# An antibody Fv against a DPANN protein, mutation by mutation

The surface this antibody covers is mostly helical, with aromatic and aliphatic side chains lying beside several charged ones. It belongs to a DPANN-group protein annotated as containing a cytosolic fatty-acid binding protein domain.

Target sequence: MIYIIDSYAWVEYFLGSKKGEILKKLFLDSQNRFLTVECCLAEIKGWTLKNNQNFDEILKIIRANSTIMKIEEKDWISAAEHRFTQRKTQSDFGLIDAVLLTKQQALQCLIISRDKHFRGLKNVVFMG

Starting Fv: VH: EVTLKESGPALVKPTQTLTLTCTFSGFGGSPSVISIGWIRQPPGKALEWLANIVVFNLKMYNPSLKNRLTISKDTSKNQVVLTMTNMDPVDTATYYCARLVSNFGDVWGQGTMVTVSS VL: DIQMTQSPSSLSASVGDRVTITCLASEDVDDDLAWYQQKPGKAPKLLIYAADKLQSGVPSRFSGSGSGTDYTLTISSLQPEDFATYYCQQVEEYPHTFGGGTKVEIK

Folding the sequences together gives this model.
């Protein structure tokens, strides 16, 4: 299976939380492939600054366990359409969340997230 | 069976730095993956979370203590060390370390009483 | 920060009574909640983790329930060894805050 890991899914894993256990188990299966969208690195860096963590050590772990995926101009444009659709039922649905949906649909893969905006969406492994 | 024991001074003067050591044993896995939290309890009062050192040596601190805390792990000695600077009489408490599984303290040390007075 | 309001602060009960202790979080803690028991002069002991899961070796008269912001510890038939102080703790968001405690005393 191919999985896109969002920022807070990574954070749960780094913190060793109960919710992070699903990602830990998925990493043990060599048949699984993992992707990190590059804008999530900015979110994770922000989290490390707020919490005085070493981003360079965290980035090594992200690179060792996933492929960093570029966001092209077309992906940002498509993300606006996904965001518009989702905001009809979730008024605070964010642009980065919409980029994750865009990449998920383009690659026909899964998203791993604990973000409540993804609860109940198709092809989402919700951490909960 | 995992056991933990806190050690450090019973008496500290105001403004001094407190150093507490949590020594763990009986852990069947690598000491590099053990997660340890520190919690204190003033006499007759509620428990207060202080700091965690979790997987990948990530360190989280109670912000109410305004950067007075430092936590570190020495895997060669099976120890986690907490330092707390600028001690004050209000910091008089029993200090506990606990082994964390998914952030829940499933094994606790017996605690060590620290009195801060002149 | 998530504040944990525990009630009652104390209660008196007889052996055999059903005892209910509540913990109210200021924000959704998504079942990332623990209950601890502490006897005088002793370290806390984990009873319930993840809101409703019984820790190994804990008697089945202890149970946890609730969701979101409202959580409950129940002792179905109070025993002499259950007279202690009980604490909830949320571990959803740092700092991992405790409730103020509930002292359970013999009537």
């Amino acid at each position: 299976m191919i999985y896109i890991i969002d920022s807070y899914a990574w954070v749960e894993y780094f913190l060793g939380s109960k919710k992070g256990e699903i990602l830990k188990k998925l990493f043990l299966d060599s048949q699984n492939r993992f992707l990190t969208v590059e804008c999530c690195l900015a979110e994770i860096k922000g989290w490390t600054l707020k919490n005085n963590q070493n981003f360079d050590e965290i980035l090594k772990i992200i690179r060792a366990n996933s492929t960093i995926m570029k966001i092209e101009e077309k992906d940002w444009i498509s993300a606006a359409e996904h965001r518009f659709t989702q905001r009809k039922t979730q008024s605070d649905f964010g642009l980065i969340d919409a980029v994750l949906l865009t990449k998920q649909q383009a690659l026909q893969c899964l998203i791993i997230s604990r973000d409540k905006h993804f609860r109940g969406l198709k092809n989402v492994v919700f951490m909960g | 069976e995992v056991t933990l024991k806190e050690s450090g001074p019973a008496l500290v003067k105001p403004t001094q730095t407190l150093t507490l050591t949590c020594t763990f044993s009986g852990f069947g896995g690598s000491p590099s993956v053990i997660s340890i939290g520190w919690i204190r309890q003033p006499p007759g009062k509620a428990l207060e979370w202080l700091a965690n050192i979790v997987v990948f040596n990530l360190k989280m601190y109670n912000p109410s203590l305004k950067n007075r805390l430092t936590i570190s792990k020495d895997t060669s000695k099976n120890q986690v060390v907490l330092t707390m600077t600028n001690m004050d009489p209000v910091d008089t408490a029993t200090y506990y370390c606990a082994r964390l599984v998914s952030n829940f303290g499933d094994v606790w040390g017996q605690g060590t009483m620290v009195t801060v007075s002149s | 920060d998530i504040q944990m309001t525990q009630s009652p602060s104390s209660l008196s009960a007889s052996v055999g009574d059903r005892v209910t202790i509540t913990c109210l979080a200021s924000e959704d803690v998504d079942d990332d909640l623990a209950w601890y028991q502490q006897k005088p002069g002793k370290a806390p002991k984990l009873l319930i983790y993840a809101a409703d899961k019984l820790q190994s070796g804990v008697p089945s008269r202890f149970s946890g329930s609730g969701s979101g912001t409202d959580y409950t510890l129940t002792i179905s038939s109070l025993q002499p060894e259950d007279f202690a102080t009980y604490y909830c703790q949320q571990v959803e968001e740092y700092p991992h805050t405790f409730g103020g405690g509930t002292k359970v005393e013999i009537k």

All structures and outcomes here are computed rather than measured, with changes in binding reflecting how a structure predictor rates each variant's interface. Each candidate is ranked against the working design, the best so far. Numbering runs sequentially along each chain, and heavy-chain and light-chain residues always belong to the antibody.

## The CDR-H2 and CDR-L1 loops

Q: What happens when heavy-chain p.Val55Tyr and p.Met60Thr join light-chain p.Asp30Trp?

A: The candidate underperforms badly in silico. In the starting design, heavy-chain Val55 rests against target Phe14 and Leu15, heavy-chain Met60 meets target Leu15 and Asn51, and light-chain Asp30 forms a salt bridge with target Lys19. The mutant cannot be placed reliably, and no single mutation can be blamed.

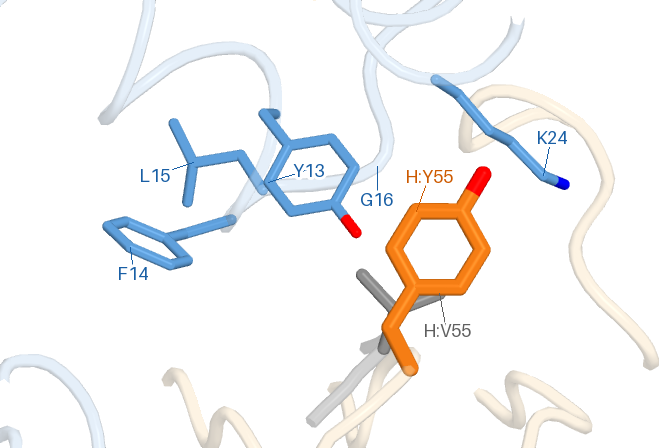
Heavy-chain p.Val55Tyr, with the old side chain gray, the new one orange, and target residues, including Tyr13, Phe14 and Leu15, blue. Each close-up shows one of several predicted models, with close polar atoms joined by dashes; a bond that most other predictions lack is treated as absent in the text.

Q: How does heavy-chain p.Leu58Trp fare alone?

A: It brings a large predicted loss. The leucine lies against target Phe14, Trp47 and Gln53, whereas tryptophan yields no dependable arrangement of the complex. Its ring may be too bulky here.

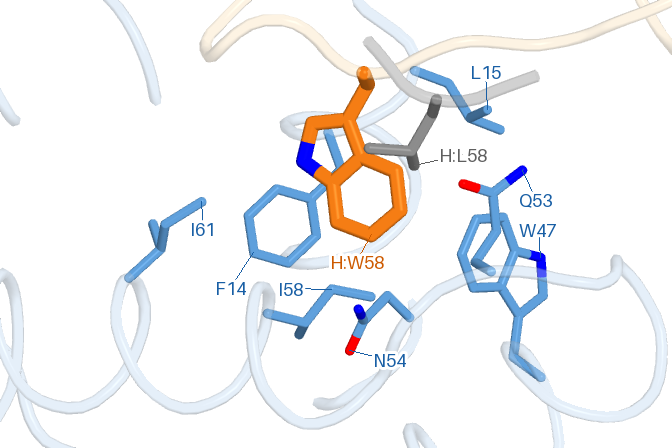
Heavy-chain p.Leu58Trp with target Phe14, Trp47 and Gln53.

## CDR-H3 beside target Lys18

Q: What does an added methyl group do in heavy-chain p.Ser102Thr?

A: The modelled interface improves, and this becomes the working design. Serine contacts target Lys18, while threonine also reaches target Ser17 and Glu21, probably filling the space better. Elsewhere, light-chain Asp32 gains a salt bridge to target Lys18, and light-chain Asp30 loses some packing against target Lys19.

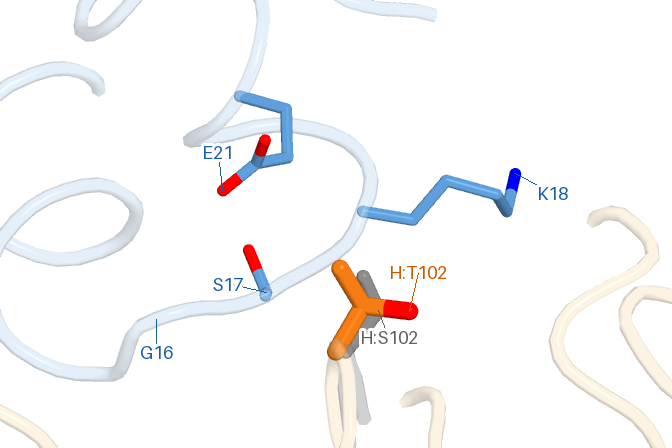
Heavy-chain p.Ser102Thr with target Ser17, Lys18 and Glu21.

## Around target Tyr13, Phe14 and Leu15

Q: Back in CDR-H2, what follows from heavy-chain p.Leu58Val?

A: A predicted gain follows, and the mutation is kept. Valine retains leucine's contact with target Phe14 but gives up target Trp47 and Gln53. Lost contacts do not explain a gain, though a tight space would fit both this result and tryptophan's.

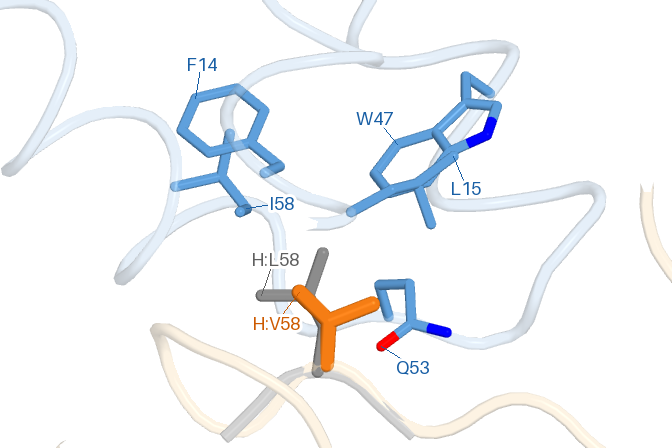
Heavy-chain p.Leu58Val with target Phe14, Trp47 and Gln53.

Q: What about a positive charge, through heavy-chain p.Val55Arg?

A: The prediction is essentially unchanged, so the working design stands. Valine by now only grazes target Tyr13 through Gly16. Arginine leans on target Tyr13, hydrogen-bonds to its backbone and pairs with target Glu21. However, it approaches the like-charged target Lys24, and heavy-chain Val58 loses contact with target Phe14, so the effects may cancel.

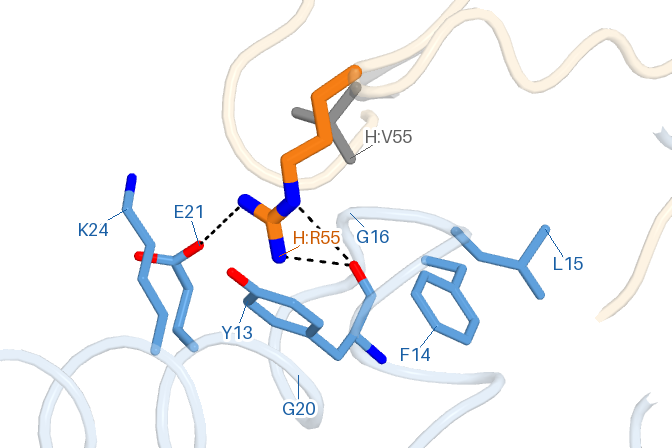
Heavy-chain p.Val55Arg with target Tyr13, Glu21 and Lys24.

Q: Where do heavy-chain p.Val58Tyr and p.Asn103Phe, with light-chain p.Asp30Ser, leave the design?

A: The modelled interface deteriorates sharply. Beforehand, heavy-chain Val58 touches target Phe14, heavy-chain Asn103 in CDR-H3 skims target Leu15 through Ser17, and light-chain Asp30 pairs with target Lys19. Added bulk or lost charge could matter, but the new complex is too uncertain to tell.

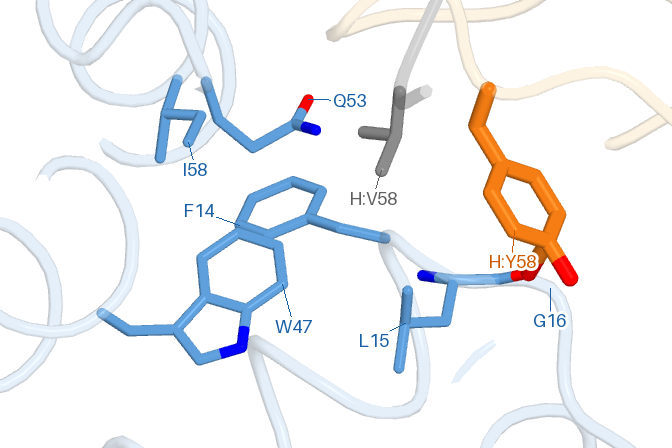
Heavy-chain p.Val58Tyr with target Phe14, Trp47 and Gln53.

Q: Suppose a ring gives way to an acid, as in heavy-chain p.Phe56Asp?

A: The predicted loss is large. Phenylalanine nestles among target Tyr13, Phe14 and Ile61, and with aspartate no trustworthy placement emerges. A carboxylate would presumably shed water for little return on this hydrophobic patch.

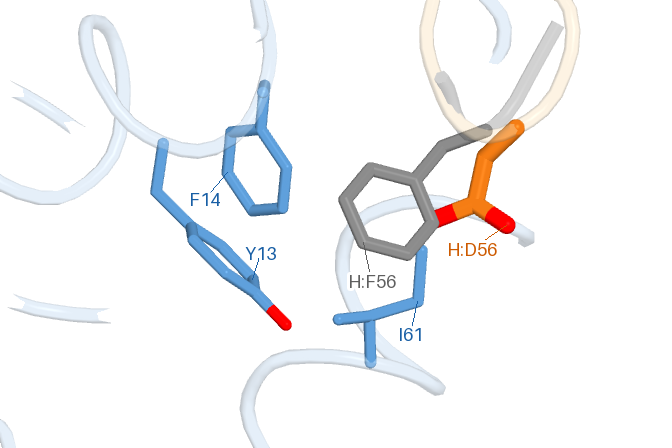
Heavy-chain p.Phe56Asp, laid onto the working design's pose, with target Tyr13, Phe14 and Ile61.

Q: And heavy-chain p.Phe56Arg and p.Lys59Ser, together with light-chain p.Asp30Thr?

A: This candidate underperforms by a wide margin in silico. Arginine keeps target Tyr13 and Ile61, adding hydrogen bonds to the former, but loses target Phe14. Serine preserves lysine's backbone hydrogen bond to target Gln53, and threonine replaces the salt bridge to target Lys19 with a hydrogen bond. Losing the ring is a plausible cause, though not isolated here.

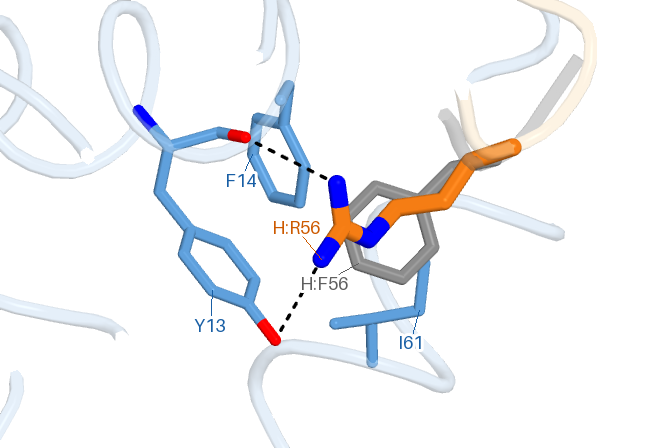
Heavy-chain p.Phe56Arg with target Tyr13, Phe14 and Ile61.

Q: How do heavy-chain p.Ser35Gln, p.Val54Leu and p.Val55Arg behave together?

A: They outperform the working design in silico, and all are carried forward. In CDR-H1, glutamine brushes target Gly16 where serine has no steady contact. Leucine, like valine, sits against target Leu15, and arginine again engages target Tyr13 near Lys24. Heavy-chain Asn103 gains a hydrogen bond to the target Leu15 backbone, while heavy-chain Val58 loses target Phe14. Arginine alone was neutral, so the credit stays with the combination.

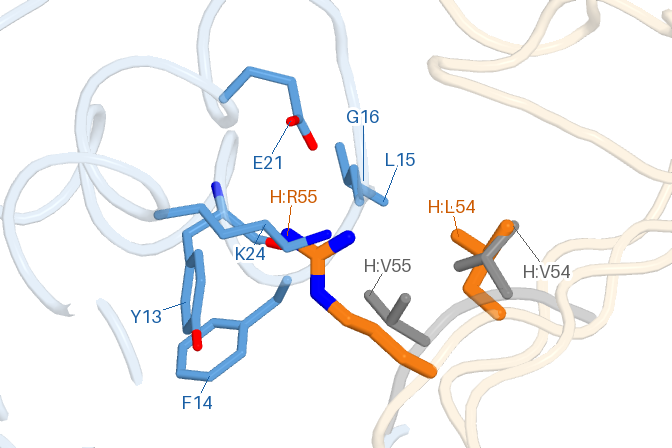
Heavy-chain p.Val55Arg and p.Val54Leu with target Tyr13, Leu15 and Lys24.

Q: What comes of heavy-chain p.Met60Lys?

A: The result is a predicted loss. Lysine keeps methionine's contact with target Leu15 and trades packing against target Asn51 for a hydrogen bond. Meanwhile, light-chain Asp32, Ala50 and Glu92 lose their respective links to target Lys19, Lys18 and Arg114, suggesting that the Fv shifts.

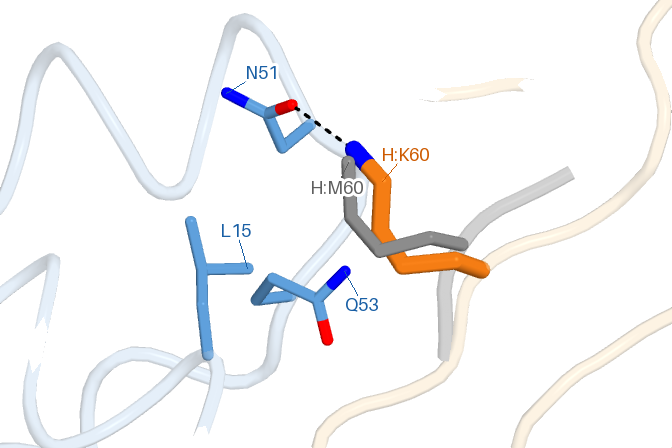
Heavy-chain p.Met60Lys with target Leu15, Asn51 and Gln53.

Q: What if CDR-H2 becomes more aliphatic, with heavy-chain p.Arg55Ile, p.Asn57Val and p.Met60Leu?

A: The modelled interface deteriorates greatly. Isoleucine touches target Tyr13 without arginine's hydrogen bond. Valine meets target Glu57, whereas asparagine skims target Gln53. Leucine merely brushes target Leu15 and Gln53, lacking methionine's packing. Heavy-chain Phe56 also loses target Phe14 and light-chain contacts rearrange, so the cause may be spread out.

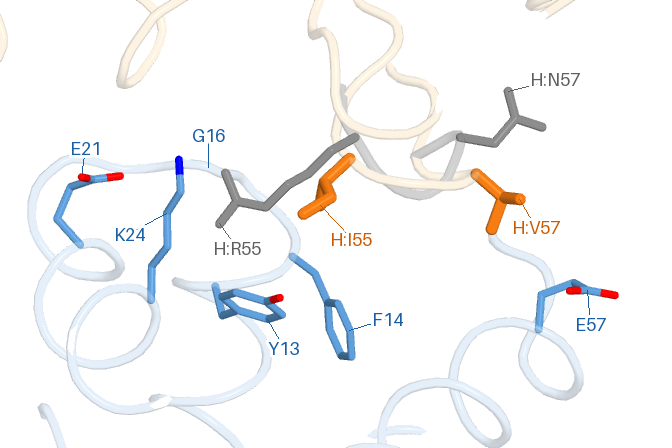
Heavy-chain p.Arg55Ile and p.Asn57Val with target Tyr13, Lys24 and Glu57.

## The charged stretch from target Lys18 to Lys24

Q: How do heavy-chain p.Phe56Met and p.Thr102Glu rank alongside light-chain p.Ala50Ser in CDR-L2?

A: Together they underperform in silico. Methionine keeps phenylalanine's partners, but serine barely reaches target Lys18, against which alanine rests. Glutamate loses threonine's contact with target Ser17 and lies against target Lys18 and the like-charged Glu21. Any of these changes could contribute.

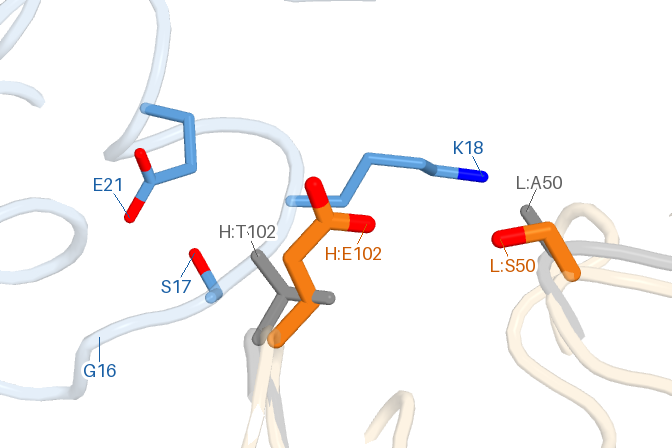
Heavy-chain p.Thr102Glu and light-chain p.Ala50Ser with target Ser17, Lys18 and Glu21.

Q: What does the opposite charge do, in heavy-chain p.Thr102Arg?

A: It gives a predicted loss. Arginine contacts target Lys18 and Glu21 but misses Ser17. Target Lys18 also loses light-chain Ala50 while gaining a backbone hydrogen bond with light-chain Asp30. Of the residues modelled here, only threonine packs against target Ser17, so shape may matter more than charge.

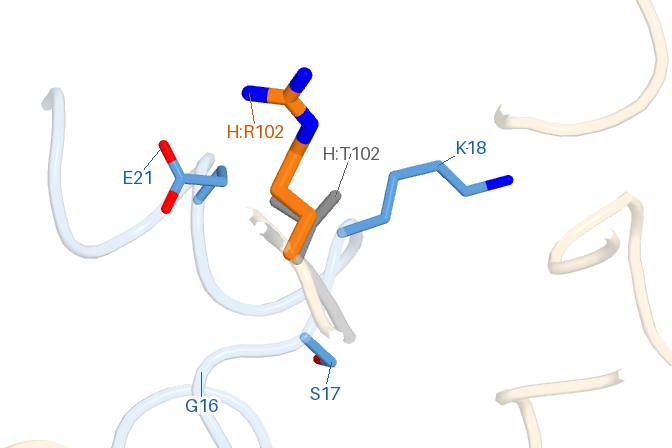
Heavy-chain p.Thr102Arg with target Ser17, Lys18 and Glu21.

Q: What does a charge reversal bring, with heavy-chain p.Arg55Glu?

A: The modelled interface improves, and glutamate enters the working design. Arginine's contacts with target Tyr13 give way to a salt bridge with target Lys24. Turning repulsion into attraction probably outweighs the lost hydrogen bond.

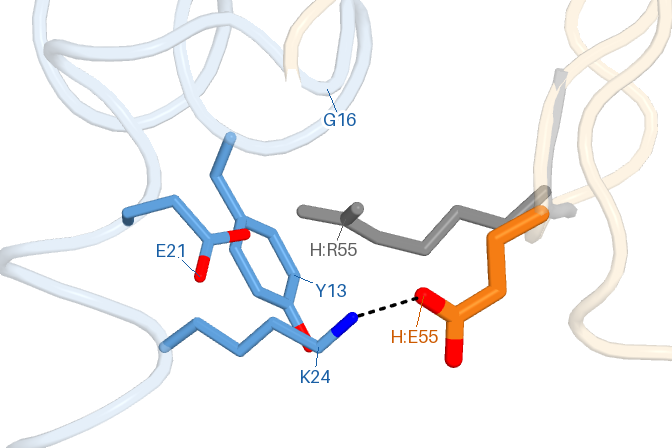
Heavy-chain p.Arg55Glu with target Tyr13, Glu21 and Lys24.

Q: In CDR-L3, how does light-chain p.Glu92Ile compare?

A: It ranks about level in silico and is not adopted. Glutamate forms salt bridges with target Lys19 and Arg114, whereas isoleucine only grazes that lysine, which also loses its bridge to light-chain Asp32. The contacts do not explain this tolerance.

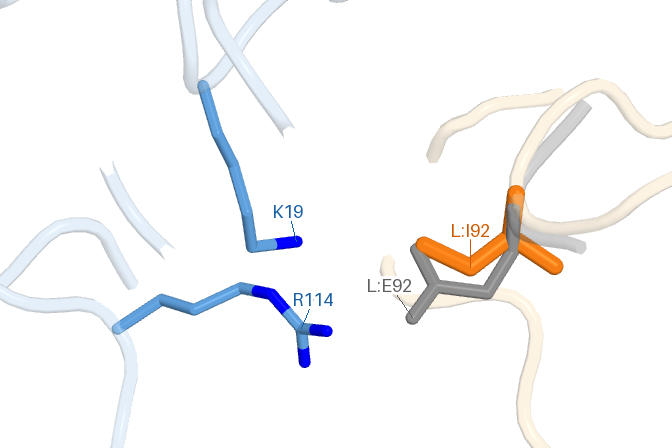
Light-chain p.Glu92Ile with target Lys19 and Arg114.

## The interface as a whole

The best design carries heavy-chain p.Ser35Gln, p.Val54Leu, p.Val55Glu, p.Leu58Val and p.Ser102Thr, and far outperforms the start in silico, with a confidently predicted interface.

Final Fv: VH: EVTLKESGPALVKPTQTLTLTCTFSGFGGSPSVIQIGWIRQPPGKALEWLANILEFNVKMYNPSLKNRLTISKDTSKNQVVLTMTNMDPVDTATYYCARLVTNFGDVWGQGTMVTVSS VL: DIQMTQSPSSLSASVGDRVTITCLASEDVDDDLAWYQQKPGKAPKLLIYAADKLQSGVPSRFSGSGSGTDYTLTISSLQPEDFATYYCQQVEEYPHTFGGGTKVEIK

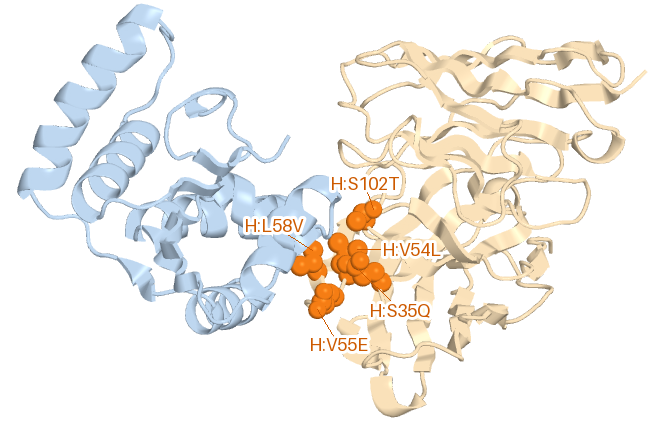
The final complex, with the target pale blue, the binder pale orange and side chains that differ from the start as orange spheres.

The predictions favor a hydrophobic center: aromatic heavy-chain Phe56 against target Tyr13, Phe14 and Ile61, compact heavy-chain Val58 beside target Phe14, and heavy-chain Leu54 and Met60 with light-chain Tyr94 around target Leu15.

Around it, they favor small, branched heavy-chain Thr102 and acids facing the target's lysines. Heavy-chain Glu55 pairs with target Lys24, and light-chain Asp30 and Asp32 with target Lys19, although neither aspartate is tested alone and light-chain Glu92 appears replaceable.

On the heavy chain, the predictions argue against charge at position 56, large rings at 58, lysine at 60 and long charged side chains at 102.